The target is an acylphosphatase from Actinomycetes: MPAPCASRARARRAPPRRRAGPVAEVRAVVSGVVQGVGFRWWTARRCEQLGLSGGGENQVDGTVLVRASGDAAACEQLLADLRDGTAGRPGVVEDVVSQPLG

The starting binder is a nanobody (VHH): QVQLVESGGGLVQPGGSLRLSCAASGFTFSRYEMGWFRQDPGKEREFVAALNPSGTSIAYADSVKGRFTISRDNAKNTLYLQMNNPKPEDTAVYYCARFVSRLEGGLKVFQFYWGQGTQVTVSS

Folding the sequences together gives this model.
Amino acid sequence: MPAPCASRARARRAPPRRRAGPVAEVRAVVSGVVQGVGFRWWTARRCEQLGLSGGGENQVDGTVLVRASGDAAACEQLLADLRDGTAGRPGVVEDVVSQPLG
Amino acid sequence: QVQLVESGGGLVQPGGSLRLSCAASGFTFSRYEMGWFRQDPGKEREFVAALNPSGTSIAYADSVKGRFTISRDNAKNTLYLQMNNPKPEDTAVYYCARFVSRLEGGLKVFQFYWGQGTQVTVSS
């Protein structure tokens, strides 16, 4: 008995705070045609879908800094999605420079 | 409470035009980034267009650039999507979205608020 549409536009609560399992952080600088094309919106949506807290921030040099935190497996998936893309990811990613998860 | 109500969807011929509207209430509309997403059944929602609070910084997905125009009227609390020269691949449910950020433990966290969507069907 889900009531998805009954609370339409009602704020979807932020996902529960971090799960108890291993917590990792993503810090990745994404280069390419990534500003002004909706990439930050896609990144934030992807974080939401993966249960991560975070998103992207435009940098003055034209890159997007992606920061996120949460389950280690979800962080790995976010990095893979940044590098390989998903259907409907806007822009063109030319490079992803990330710190090791940890 | 935040409400986003899309309208203007329907059947349109390829090469025609259609204008979607999103009426917003329950928040100070002029302070928020707003956007449109779309979704085919069984697929993830994909980004279409977004703009900043003043409407001066605009982003489009490559697939719609040059054909769709996003705009907002802050006096009427309404977001628009003008769809010119639609193609069959533009057939989808179109969702209005509010995009917000806040700091949580020093990390900027982003959240989406969604409308219920309006169906656009581009006939062949």

The site spans a target helix carrying Arg40, Trp41, Ala44 and Arg45, the Gly36–Gly38 loop before it, and strands carrying Ser53–Glu57 and Arg67–Ser69. Aromatic framework residues of the nanobody lie against the helix, while CDR3 reaches across to the strands. Numbering is sequential along each chain and follows no antibody scheme. All structures and effects on binding come from a model's assessment of the interface, so they are computed rather than measured.

## Mutant 1: E33A

E33A is predicted to be severely damaging. In the starting design, Glu33 of CDR1 forms a salt bridge with target Arg40. Alanine removes both the charge and the reach, and the mutant cannot be placed reliably on the target, which suggests that this pair anchors the binder.

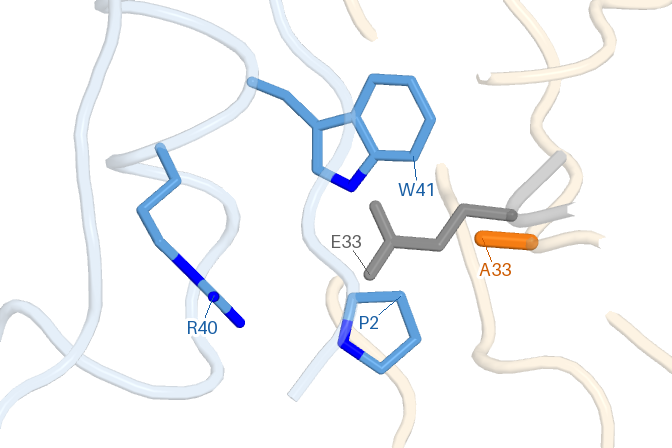
E33A is shown with target Pro2, Arg40 and Trp41, with the old side chain in gray, the new one in orange and target residues in blue. In every panel, a dashed line is a polar contact in that particular model; the text counts only contacts that most of the models share.

## Mutant 2: F99I

F99I scores below the starting design. Phe99 of CDR3 rests against target Trp41 and Ala44, whereas the isoleucine mutant has no dependable binding geometry. Its shape may suit this patch less well, but there are no contacts to check that against.

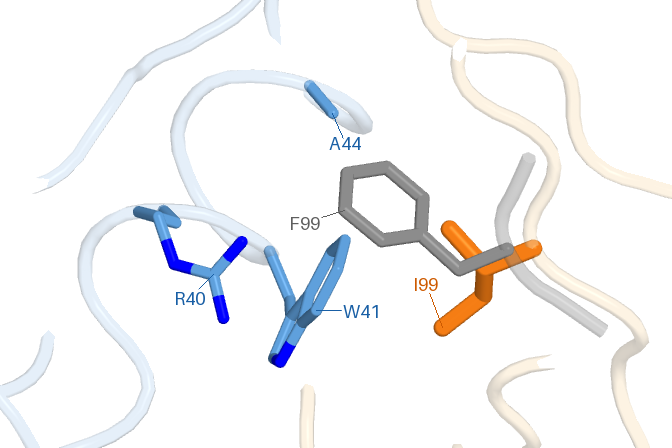
F99I is shown beside target Arg40, Trp41 and Ala44.

## Mutant 3: F99V

F99V is predicted to be tolerated, and the starting design remains the current lead. Valine keeps the contact with target Trp41 but loses Ala44, while binder Phe112 picks up target Glu48. An aromatic ring therefore seems unnecessary here. Valine is β-branched too, so branching alone cannot explain the isoleucine result.

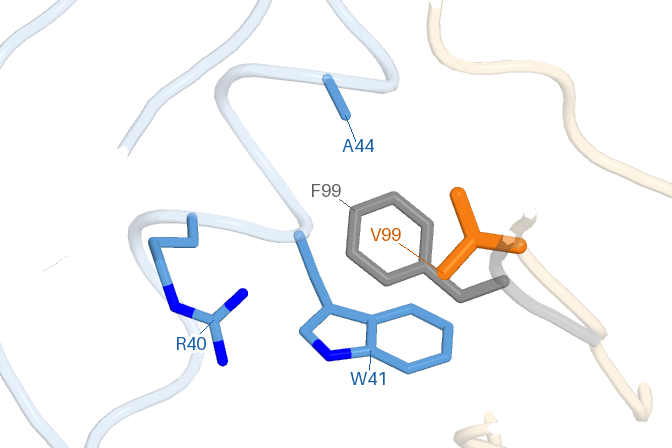
F99V appears with target Arg40, Trp41 and Ala44.

## Mutant 4: I58Y

With I58Y, predicted binding is essentially unchanged, and the replacement is not kept. Either side chain at this CDR2 position only grazes target Gly36, so the larger ring probably has little to engage.

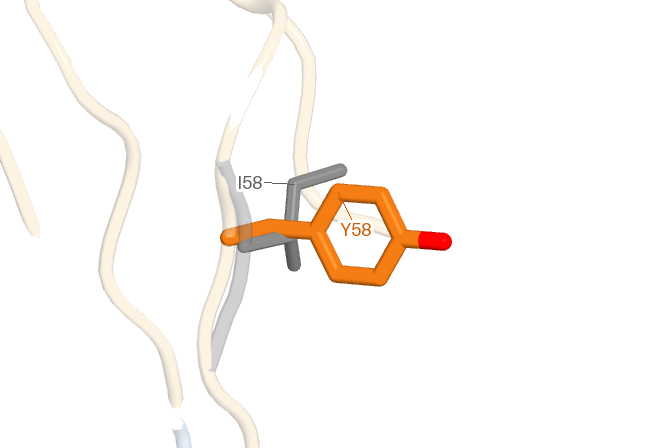
I58Y is shown with no target residue near enough to draw.

## Mutant 5: E33Q+Y113F

E33Q+Y113F ranks far lower than the current lead, and no reliable pose emerges. Glutamine preserves the size of binder Glu33 but lacks the charge for a salt bridge to target Arg40. Tyr113 in CDR3 has no consistent target contact to lose. Given E33A, the missing charge is the likelier cause, although the replacements are not separated.

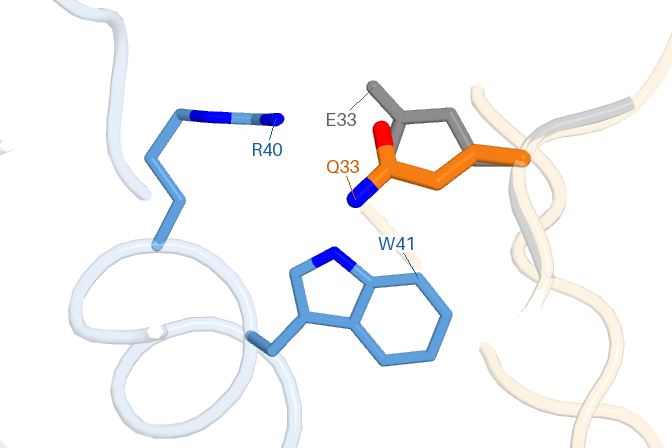
E33Q, overlaid on the earlier design's pose, is shown with target Arg40 and Trp41.

## Mutant 6: G106D

G106D is predicted to strengthen binding greatly, and this mutant becomes the current lead. Gly106 of CDR3 only brushes target Arg67, whereas Asp106 forms a salt bridge and a backbone hydrogen bond with it. Binder Phe110 also gains a main-chain hydrogen bond with target Gly54 and contact with target Glu57, and binder Glu33 hydrogen-bonds to target Trp41. The new charge pair plausibly settles CDR3 against the strands.

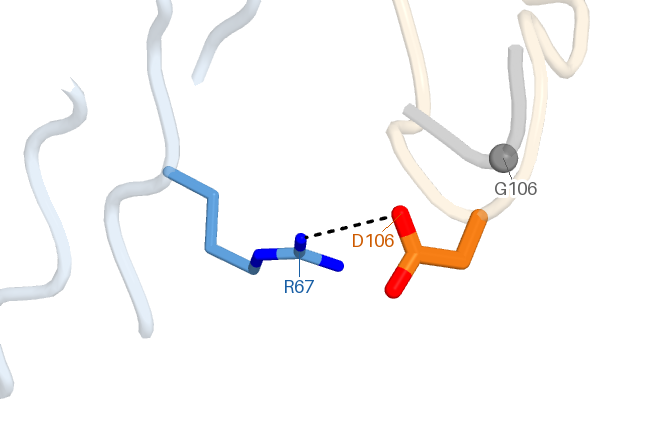
G106D is shown next to target Arg67.

## Mutant 7: F110Y

F110Y reduces predicted binding. Phe110 of CDR3 lies against target Ala44 and Gly55–Glu57, with its backbone bonded to that of Gly54. Tyrosine gains a hydrogen bond to the target Gly56 backbone, but loses the Gly54 bond and the Glu57 contact. Accommodating the hydroxyl may pull the loop out of its close fit with the strand.

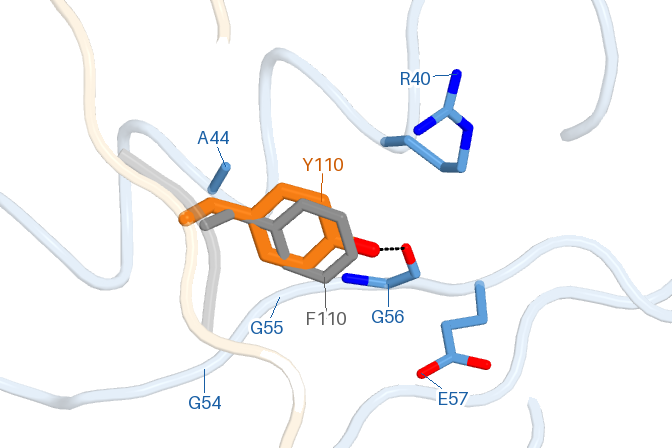
F110Y is shown among target Arg40, Ala44 and Gly54–Glu57.

## Mutant 8: S57E+D106G

S57E+D106G scores far below the current lead. In CDR2, where serine has no regular partner, glutamate forms a salt bridge with target Arg40 and touches Gly36 and Trp41. Reverting binder Asp106, however, removes its bonds to target Arg67. The binder shifts, and its framework residues Phe37 and Phe47 leave target Trp41. Undoing G106D probably accounts for much of the drop, though S57E may contribute.

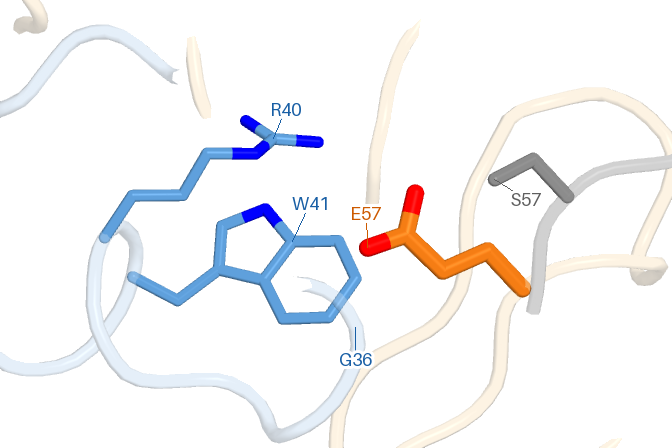
S57E appears with target Gly36, Arg40 and Trp41.

## Mutant 9: A59I

A59I is predicted to be advantageous and joins G106D in the current lead. Ala59 of CDR2 touches target Val37, and isoleucine extends to Gly36 as well, perhaps covering this loop more fully. Elsewhere, binder Trp114 gains a hydrogen bond to target Glu48, while binder Glu33 loses its bond to target Trp41.

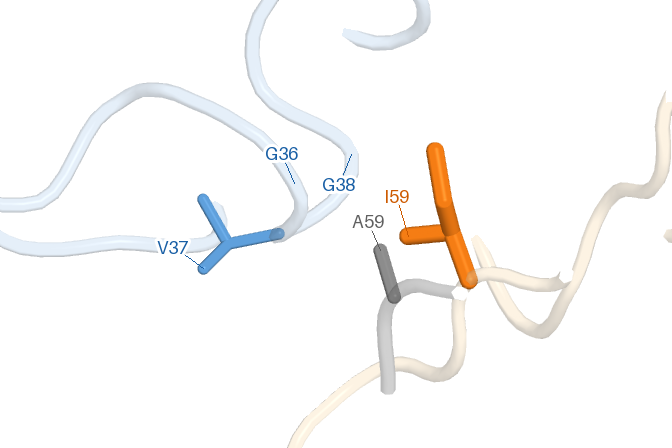
A59I is shown beside target Gly36, Val37 and Gly38.

## Mutant 10: K108Q

K108Q is predicted to weaken binding sharply. Lys108 of CDR3 forms a salt bridge with target Glu57, and neutral glutamine retains only the packing. The pose moves, breaking the salt bridge from binder Asp106 to target Arg67 and costing binder Leu107 and Val109 strand contacts. The lysine's charge thus seems to help position this whole stretch.

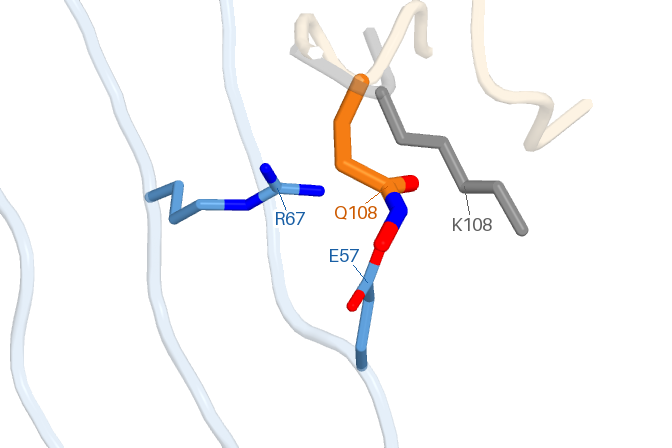
K108Q is shown with target Glu57 and Arg67.

## Mutant 11: D106Y+F112V

D106Y+F112V ranks much lower than the current lead. Binder Tyr106 trades the bonds to target Arg67 for a hydrogen bond to Glu25. Phe112 of CDR3 spans target Trp41, Ala44, Arg45 and Glu48, but the smaller valine reaches only Trp41. The binder shifts, and its Lys108 salt bridge also goes. Both strand and helix contacts suffer, so neither replacement can be singled out.

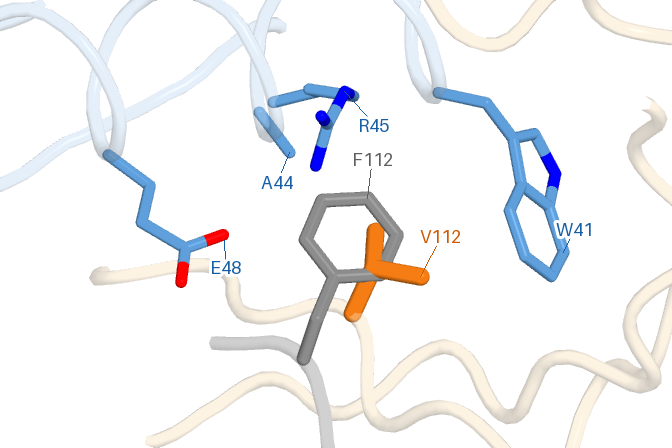
F112V appears with target Trp41, Ala44, Arg45 and Glu48.

## Mutant 12: S57E+Q111Y

Predicted binding is improved by S57E+Q111Y, and both replacements are carried forward. Gln111 of CDR3 has no lasting target contact, whereas tyrosine lies against target Arg13, a pairing that suits an aromatic ring and a flat, positive side chain. Binder Glu57 finds no stable partner this time. The contacts point to Tyr111, but its effect is not isolated.

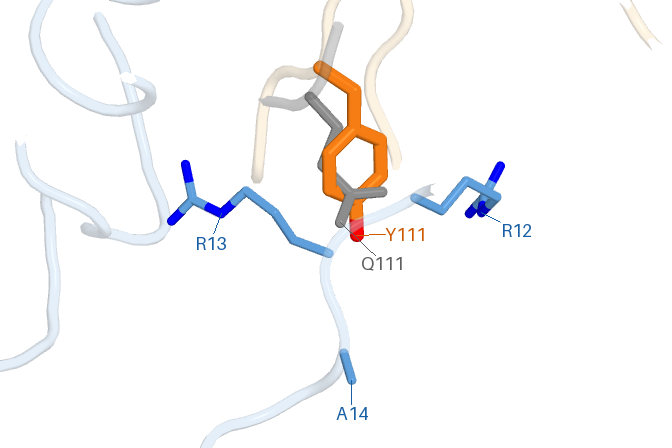
Q111Y is shown beside target Arg12, Arg13 and Ala14.

## Mutant 13: I59S

I59S scores about level with the current lead, which keeps isoleucine. Serine still touches target Val37 and hydrogen-bonds to the backbone of Gly36–Gly38. The pose shifts, restoring the bond from binder Glu33 to target Trp41 and losing that from binder Trp114 to target Glu48. This glycine-rich loop apparently accepts either polar bonding or nonpolar cover.

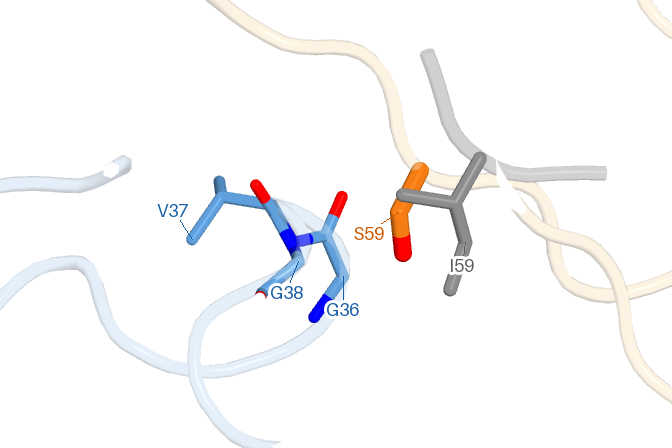
I59S is shown with target Gly36, Val37 and Gly38.

## Mutant 14: G35S+Y111D

G35S+Y111D is predicted to be highly damaging. Position 35 in CDR1 only skims target Trp41 before and after. Binder Asp111 loses the tyrosine's contact with target Arg13 and, despite its complementary charge, makes no steady one of its own. Losing the ring is a plausible cause, but an effect of Ser35 on the binder's structure cannot be excluded.

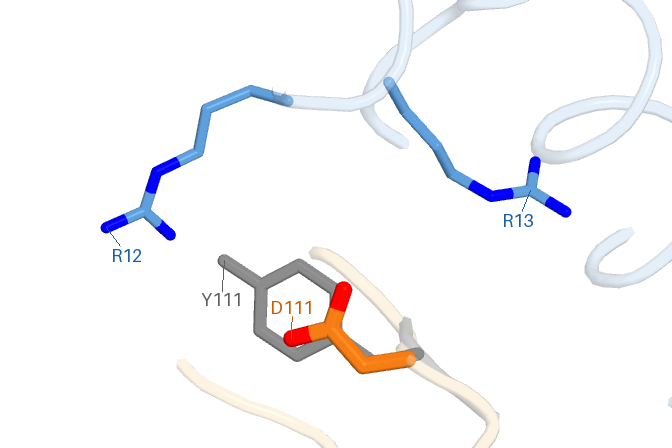
Y111D appears with target Arg12 and Arg13.

## Mutant 15: L107F+Y111L

L107F+Y111L greatly reduces predicted binding. Leu107 of CDR3 sits against target Ser53 and Arg67, and the bulkier phenylalanine exchanges Ser53 for Ala68. Binder Leu111 fails to keep the target Arg13 contact. The pose changes, and framework Glu44 loses a hydrogen bond to target Gln49. Either replacement could be responsible.

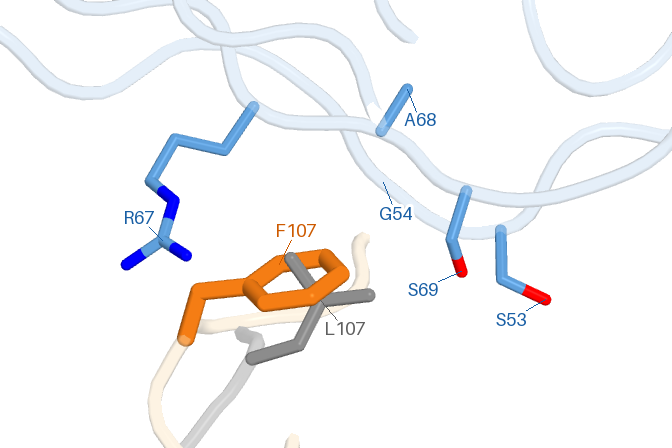
L107F is shown among target Ser53, Gly54 and Arg67–Ser69.

## Mutant 16: V109T

V109T ranks lower than the current lead. Threonine keeps this CDR3 position against target Ser53 and adds a hydrogen bond to the backbone of Gly54, a residue that binder Leu107 now touches too. These gains do not explain the decline, though burying a hydroxyl can cost more than its bond returns.

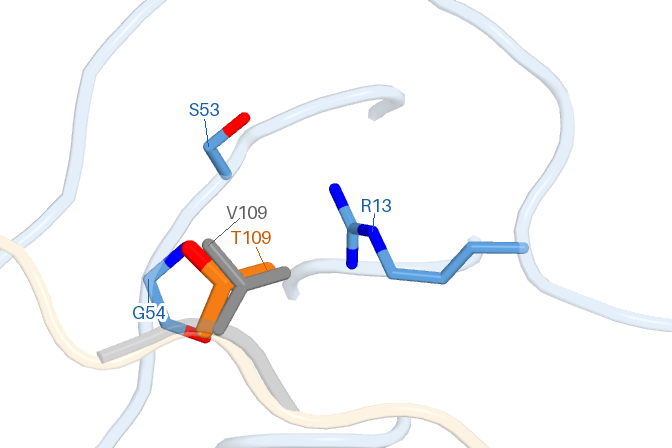
V109T is shown with target Arg13, Ser53 and Gly54.

## Mutant 17: F99L

F99L scores above the current lead and is kept. Leucine retains target Trp41 and gives up Ala44, while binder Glu33 and Phe47 gain packing with target Trp41 and Pro90, respectively. With valine tolerated and isoleucine unfavorable on the starting background, precise shape seems to matter more here than size.

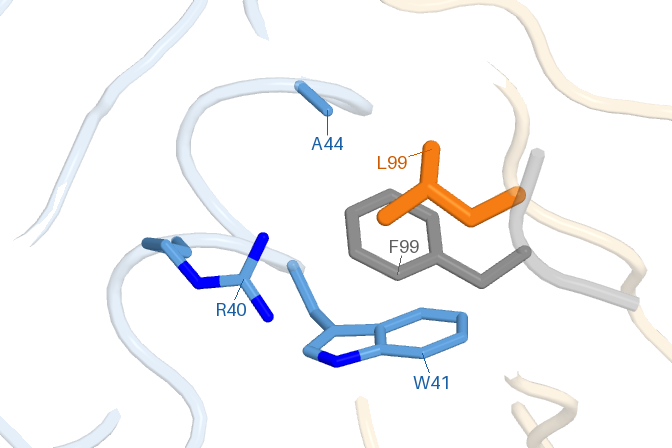
F99L appears beside target Arg40, Trp41 and Ala44.

## The resulting design

The best design overall is S57E+A59I+F99L+G106D+Q111Y, which ranks far higher than the start and has a confidently predicted interface.

Its sequence is: QVQLVESGGGLVQPGGSLRLSCAASGFTFSRYEMGWFRQDPGKEREFVAALNPSGTEIIYADSVKGRFTISRDNAKNTLYLQMNNPKPEDTAVYYCARLVSRLEGDLKVFYFYWGQGTQVTVSS

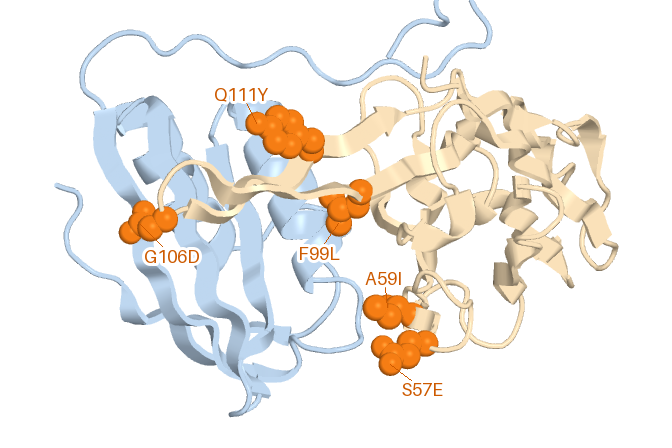
The whole complex is shown with the target in pale blue, the binder in pale orange and the side chains that differ from the start as orange spheres.

The predictions favor a binder that matches the target's charges: Glu33 for target Arg40, Asp106 for target Arg67 and Lys108 for target Glu57. Every mutant that removes one of these charges ranks far lower. They also favor nonpolar cover around target Trp41, supplied by binder Phe37, Phe47, Leu99 and Phe112. Along the strands, the preferred binder residues are Val109, Phe110 and, less certainly, Leu107. A tyrosine at binder position 111 appears to suit target Arg13, although that evidence comes only from paired replacements.

Binder position 58 tolerates tyrosine, and position 59 accepts isoleucine or serine. Besides losing a charge pair, the changes to avoid are isoleucine at 99 and added hydroxyls at 109 or 110, where predicted binding falls despite a new hydrogen bond.